# Fitting a nanobody to a DUF3347 domain

A binder for this site on a DUF3347 domain-containing protein from Myxococcia must fit helices, strands and loops on which methionines, valines and a tyrosine lie among charged groups. The problem is to cover the nonpolar surface without stranding its polar neighbours. All structures and outcomes here are computed, not measured.

Target sequence: MKPILESYLRIANSLATDSLDGVRQKAGAIAKQAAALDSGSVSGEHAAHYKNVPTNLKKAAQALSKANTLDDAREAFKKLSMPMAMWVTMSKPKDMDVLYCAMAKASWVQKHGNVRNPYYGPKMLDCGEVVGGENHAAHKH

Starting nanobody: QVQLVESGGGLVQVGGSLRLSCVVSGSIFSLFLLGWYRQAPGKRREMVADIFTSGKAYYAGSVKGRFTISRDNAKKTSYLQMNNVKPEDTGVYYCRLFLFMDYWGQGTQVTVSS

Structure prediction before any mutation:
């Protein structure tokens, strides 16, 4: 999951700056890495609520790897962000937040810090509220 | 599977009060965001209220100050307290459970009579 998270965060940063740079390539990497997880990595009762995370990551990453416009990339990224949000919520990797923007009606994952909305970019970069986290005054706007 | 069952709808007089409930089964209720939406005849479904896991709530301007969304994680239940209801509050009210997946209830009718 760490390589997947790293590629995800780079995509999020590109979209937060209104850029497609590296987005399709990083999405292709996620799809490949998620497919390796699908080969039996997640099974049984432990995965009862979250068993579809690898499959959903692969599917959404494949769609994102084919996006030709910023709008299409952002729509596919919304779908990629749901299984990522699930994994972050369950695994609690260090220094990660799940955010939701009501105007975008979509969530994403980012490192703790200033809100960097990948759906609006500079137009509304700070649109988002941390979901389920404690208030970290040093990291809030 | 995840199921959302709304209840508490019905007929209410203008200026009256009504409490809607949504019981959720088969999910990690406490981790999801919750919402209430409504649809009047011939109109699009519109947001009424959303509540975060922290308890922070957001309201449509038309209901702010009159409606209150809340959640009870132990009972896996979302509530919409509707006070000082108006004729324009008439519609089908839908419970929504979202963030990781998007789940909707079947809806409950609210009719405000003069």
């Amino acid at each position: 999951m760490k390589p997947i998270l790293e590629s995800y965060l780079r995509i999020a940063n590109s979209l937060a700056t209104d850029s497609l740079d590296g987005v399709r390539q990083k999405a292709g990497a996620i799809a490949k890495q998620a497919a390796a997880l699908d080969s039996g990595s997640v099974s049984g009762e432990h995965a009862a609520h979250y068993k579809n995370v690898p499959t959903n990551l692969k599917k959404a990453a494949q769609a994102l790897s084919k996006a030709n416009t910023l709008d299409d990339a952002r729509e596919a990224f919304k779908k990629l962000s749901m299984p990522m949000a699930m994994w972050v919520t369950m695994s609690k990797p260090k220094d990660m937040d799940v955010l939701y923007c009501a105007m975008a009606k979509a969530s994403w994952v980012q490192k703790h810090g200033n809100v960097r909305n990948p759906y609006y970019g500079p137009k509304m970069l700070d649109c988002g509220e941390v979901v389920g986290g404690e208030n970290h005054a040093a990291h809030k706007h | 599977q995840v199921q959302l069952v709304e209840s508490g709808g019905g007929l209410v007089q203008v200026g009256g009060s009504l409490r809607l409930s949504c019981v959720v089964s088969g999910s990690i209720f406490s981790l999801f965001l919750l919402g209430w939406y409504r649809q009047a005849p011939g109109k699009r479904r519109e947001m009424v209220a959303d509540i975060f896991t922290s308890g922070k709530a957001y309201y449509a301007g038309s209901v702010k100050g009159r409606f209150t969304i809340s959640r009870d994680n132990a009972k896996k239940t979302s509530y919409l307290q509707m006070n000082n209801v108006k004729p324009e509050d008439t519609g089908v009210y839908y419970c929504r459970l979202f963030l990781f997946m998007d789940y909707w209830g079947q809806g409950t009718q609210v009719t405000v009579s003069s």

Numbering is sequential along each chain, without antibody conventions. Each round alters the nanobody and is compared with the baseline, the strongest predicted binder up to that point.

## Round 1: phenylalanine 98 to leucine

Should leucine be introduced here, predicted recognition of the target deteriorates sharply. The binder's Phe98, in CDR3, rests against target Tyr100. With leucine no reliable binding arrangement emerges, suggesting that a smaller, branched group cannot replace the flat ring.

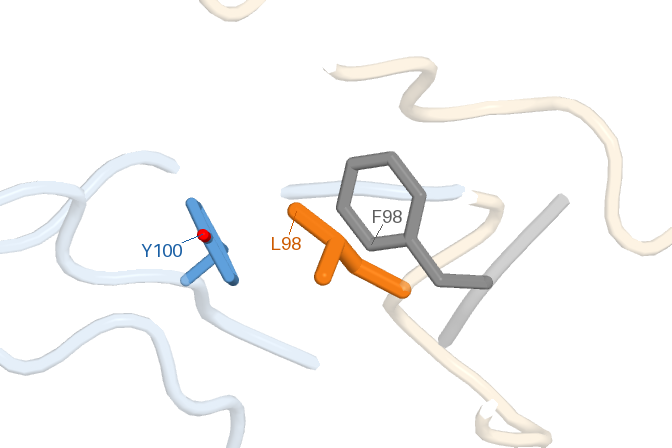
Phenylalanine 98 to leucine beside target Tyr100, with the old side chain gray, the new one orange and the target blue. Only one of the repeated predictions is pictured each time, with dashes for its possible hydrogen bonds; the text counts only contacts that most of the models share.

## Round 2: phenylalanine 98 to tyrosine

The expectation is that tyrosine greatly weakens binding. It retains the ring that meets target Tyr100, yet the complex becomes uncertain. The added hydroxyl may lack room or a hydrogen-bonding partner.

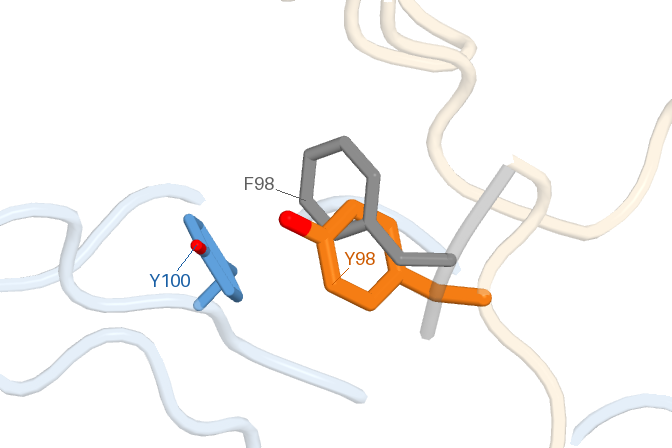
Phenylalanine 98 to tyrosine beside target Tyr100.

## Round 3: phenylalanine 52 to isoleucine and phenylalanine 100 to serine

On this prediction, the pair would make binding much weaker. The binder's Phe52, in CDR2, covers target Tyr100, Glu129 and Val131, while its Phe100, in CDR3, covers Ala85, Met86 and Thr89. Removing both rings leaves no dependable model, and their effects cannot be separated.

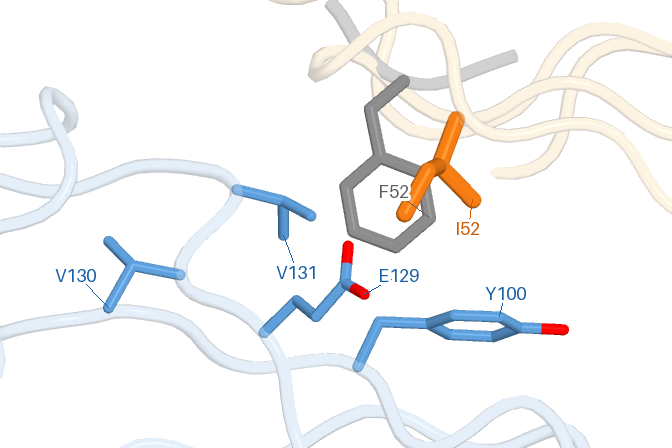
Phenylalanine 52 to isoleucine near target Tyr100, Glu129, Val130 and Val131.

## Round 4: leucine 31 to isoleucine and threonine 53 to serine

With these substitutions, predicted recognition deteriorates. The binder's Leu31, in CDR1, only grazes target Thr89 and Met90, and its Thr53, in CDR2, hydrogen-bonds to the Gly132 backbone. Serine keeps a hydroxyl, but the variant cannot be placed reliably, and either change could be responsible.

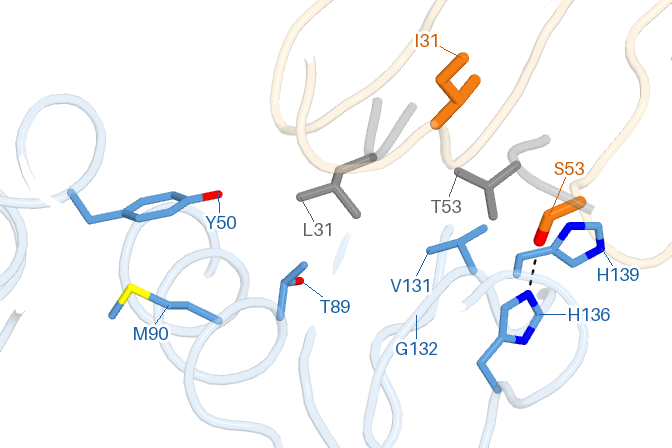
Leucine 31 to isoleucine and threonine 53 to serine near target Thr89, Met90, Val131 and Gly132.

## Round 5: phenylalanine 52 to leucine

Leucine here is expected to strengthen binding. It keeps the ring's contacts with target Tyr100, Glu129 and Val131, perhaps fitting among them more comfortably. Binder Met47 gains contact with target Lys105, although binder Thr53 loses its hydrogen bond. Leu52 enters the baseline.

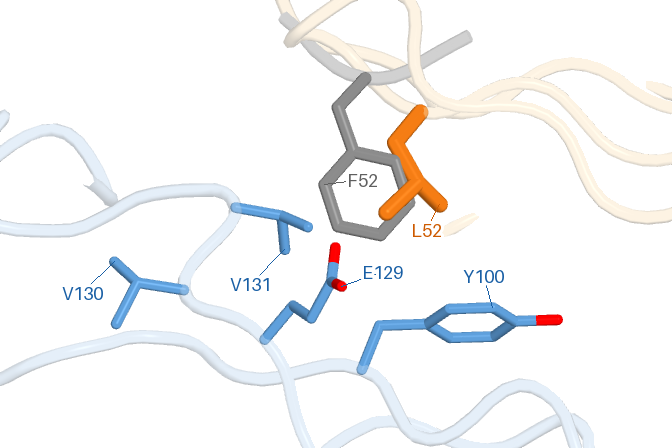
Phenylalanine 52 to leucine near target Tyr100, Glu129, Val130 and Val131.

## Round 6: methionine 101 to alanine

On this prediction, alanine would make binding little different. The binder's Met101, in CDR3, only brushes target Asn52 and Asn56, and alanine brushes Met82, so the long side chain seems dispensable. Despite new binder contacts with target Glu45 and His49, the baseline stands.

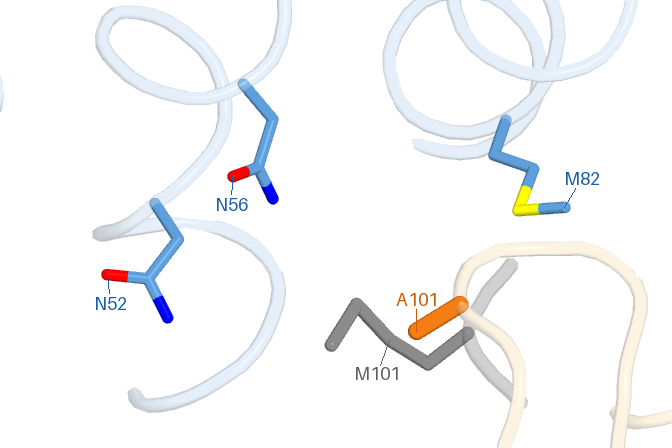
Methionine 101 to alanine near target Asn52, Asn56 and Met82.

## Round 7: tyrosine 58 to tryptophan and leucine 99 to asparagine

Should both substitutions be made, predicted recognition falls steeply. The binder's Tyr58, in CDR2, touches target Ala102 and hydrogen-bonds to Glu129, while its Leu99, in CDR3, meets Val131. No credible complex remains. Tryptophan's bulk, asparagine's polarity or both could explain this.

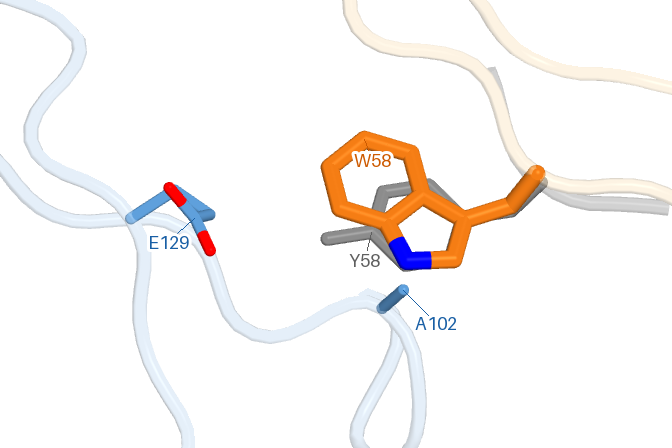
Tyrosine 58 to tryptophan near target Ala102 and Glu129.

## Round 8: leucine 33 to threonine and methionine 101 to serine

The pair is expected to weaken binding greatly, with no trustworthy placement. The binder's Leu33, in CDR1, lies against target Tyr100 and Val131, where a shorter, polar threonine may fit poorly. Position 101's tolerance of alanine points toward threonine as the cause, without clearing serine.

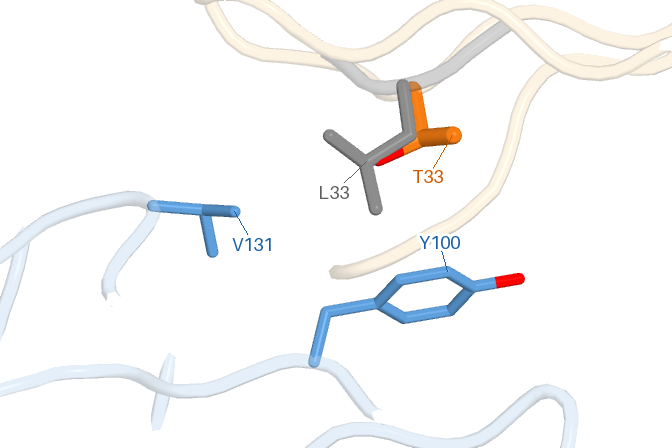
Leucine 33 to threonine near target Tyr100 and Val131.

## Round 9: leucine 33 to isoleucine

On this prediction, isoleucine would leave binding about the same. It stays against target Tyr100 but loses Val131. In apparent compensation, binder Tyr37 reaches target Lys105, and binder Phe98 reaches Met82 and Ala106. The baseline keeps leucine.

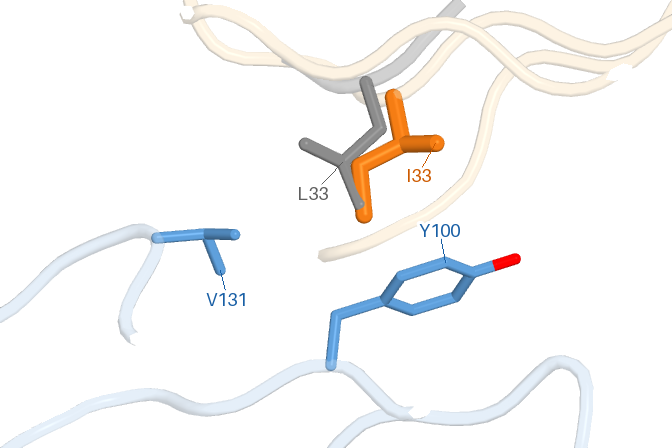
Leucine 33 to isoleucine near target Tyr100 and Val131.

## Round 10: phenylalanine 100 to valine

With valine here, predicted recognition deteriorates severely. The binder's ring spans target Ala85, Met86 and Thr89, whereas the variant finds no reliable arrangement. Valine is also nonpolar but is probably too short to cover this helical patch.

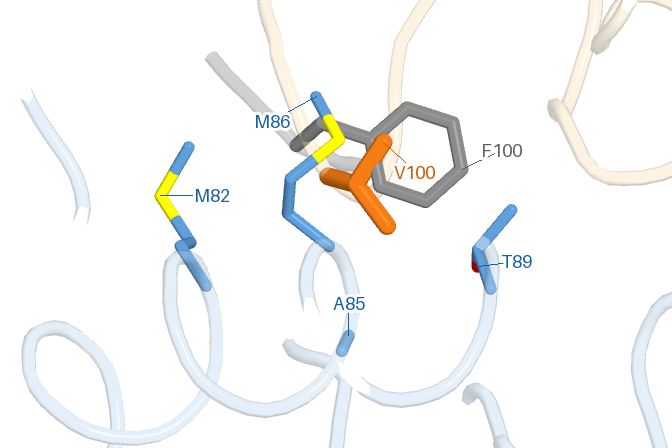
Phenylalanine 100 to valine near target Met82, Ala85, Met86 and Thr89.

## Round 11: isoleucine 28 to leucine and leucine 33 to isoleucine

The expectation is that this pair strengthens binding. In the baseline, the binder's Ile28, in CDR1, has no persistent partner. Leucine, branching farther from the backbone, reaches target His46, His49 and Met90, and binder Ser27 gains a hydrogen bond to His49. Binder Ile33 again holds target Tyr100 without Val131. Since it was neutral alone, the gain probably depends on Leu28. Both enter the baseline.

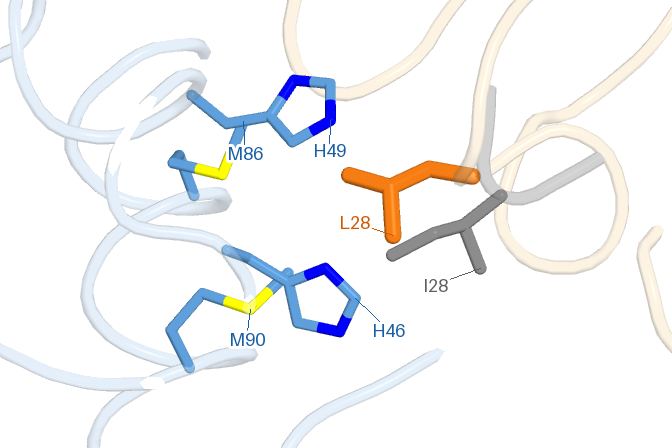
Isoleucine 28 to leucine near target His46, His49, Met86 and Met90.

## Round 12: leucine 28 to isoleucine and phenylalanine 100 to leucine

On this prediction, the pair would make binding far weaker. Binder Ile28 keeps target His49 and Met90 but loses His46, while binder Leu100 still touches Ala85, Met86 and Thr89. Elsewhere, contacts with target Lys105 and Met82 disappear as others form at Val98 and Val131. The drop exceeds the previous round's gain, suggesting that losing the ring contributes.

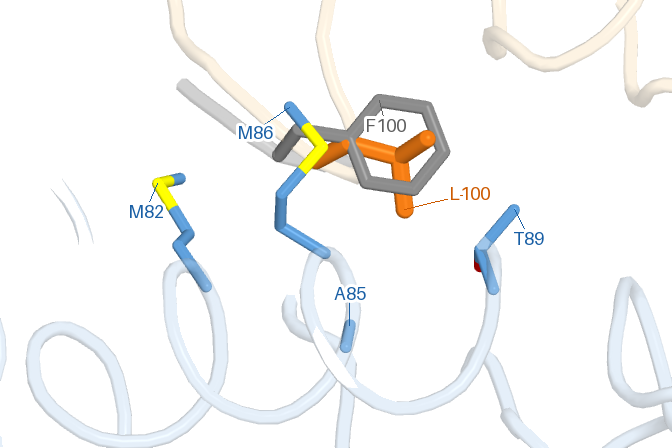
Phenylalanine 100 to leucine near target Met82, Ala85, Met86 and Thr89.

## Round 13: threonine 53 to proline

Should proline be introduced, predicted recognition continues essentially unaltered. The binder's Thr53 now only skims target Val131 and His136, and proline skims Val131, so the hydroxyl appears unnecessary. Binder Leu28 loses contact with target Met90. The baseline keeps threonine.

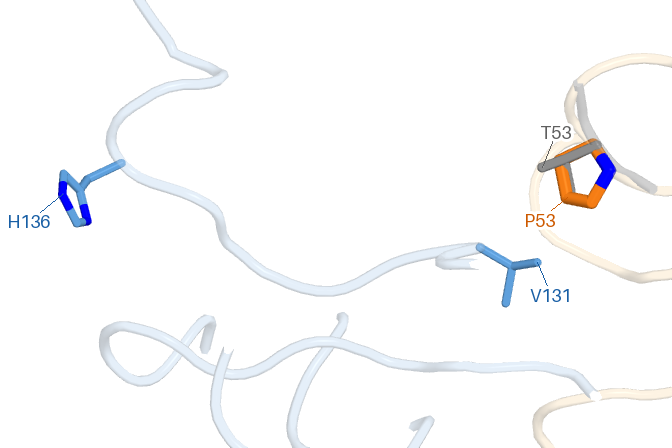
Threonine 53 to proline near target Val131 and His136.

## Round 14: leucine 99 to glycine and phenylalanine 100 to tyrosine

These substitutions are expected to weaken binding greatly, and the complex becomes uncertain. Glycine removes a side chain from target Val131 and may loosen CDR3, while tyrosine adds a hydroxyl to the ring facing Ala85, Met86 and Thr89. Either could be costly.

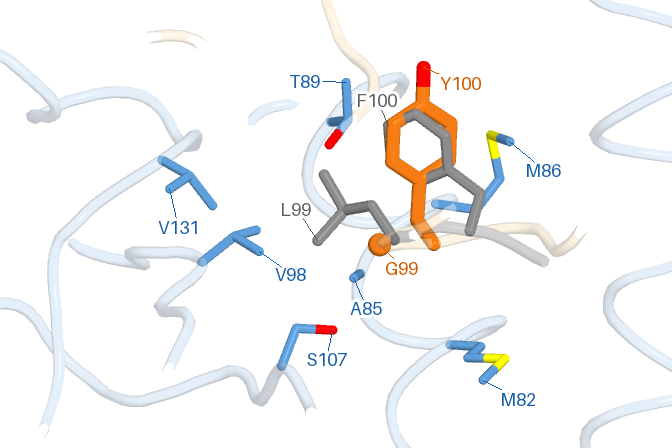
Leucine 99 to glycine and phenylalanine 100 to tyrosine near target Ala85, Met86, Thr89 and Val131.

## Round 15: tyrosine 58 to leucine

On this prediction, leucine would make binding stronger. It gives up tyrosine's contact with target Ala102 and hydrogen bond to Glu129, settling against Tyr100 and Glu129 instead. Binder Asp50 also reaches target Tyr100 and binder Leu99 reaches Ala85, while binder Met47 leaves Lys105. Fuller burial of the target's ring plausibly outweighs the lost bond. Leu58 enters the baseline.

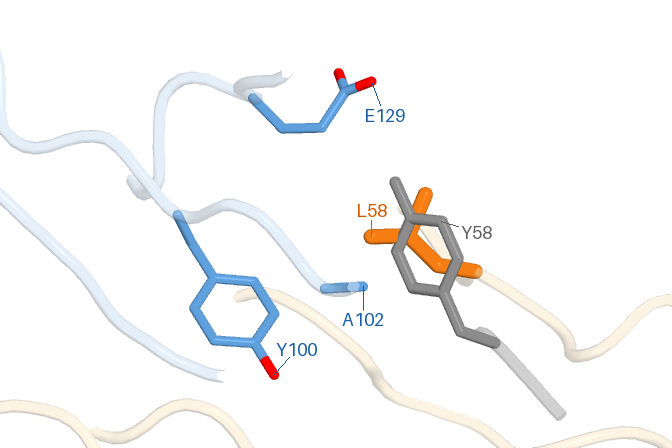
Tyrosine 58 to leucine near target Tyr100, Ala102 and Glu129.

## What the target asks of a binder

The best design carries Leu28, Ile33, Leu52 and Leu58. Its interface is modelled with confidence, and its predicted binding far exceeds that of the starting nanobody.

Final sequence: QVQLVESGGGLVQVGGSLRLSCVVSGSLFSLFILGWYRQAPGKRREMVADILTSGKALYAGSVKGRFTISRDNAKKTSYLQMNNVKPEDTGVYYCRLFLFMDYWGQGTQVTVSS

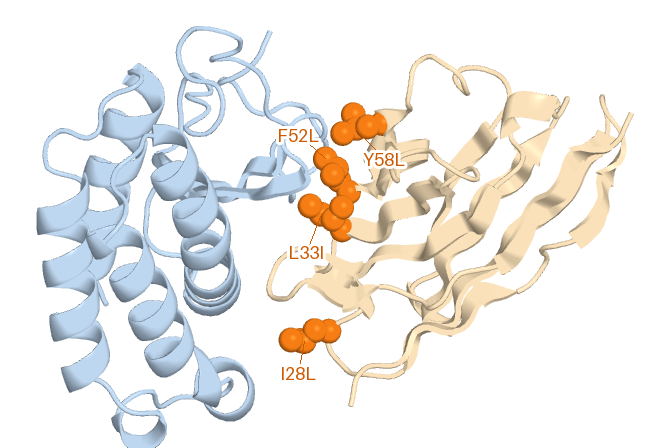
The final complex, with the target pale blue, the binder pale orange and the substituted side chains as orange spheres.

The predictions favor surrounding target Tyr100 with nonpolar binder side chains: leucine or isoleucine at 33, leucine at 52 and 58, and phenylalanine at 98. They also favor phenylalanine at binder position 100 against the target's Ala85, Met86 and Thr89, and leucine at 28 against His49 and Met90.

Polar contacts complete the final model, although no round tests them directly. Binder Lys56 forms a salt bridge with target Glu129, binder Asp50 hydrogen-bonds to target Tyr100, and binder Arg96 hydrogen-bonds to the target's Lys105 backbone.

Binder positions 53 and 101 tolerate proline and alanine, respectively. The predictions disfavor leucine or tyrosine at 98 and valine at 100. On the less certain evidence of paired substitutions, they also discourage other replacements at 100 and small or polar residues at 33 and 99.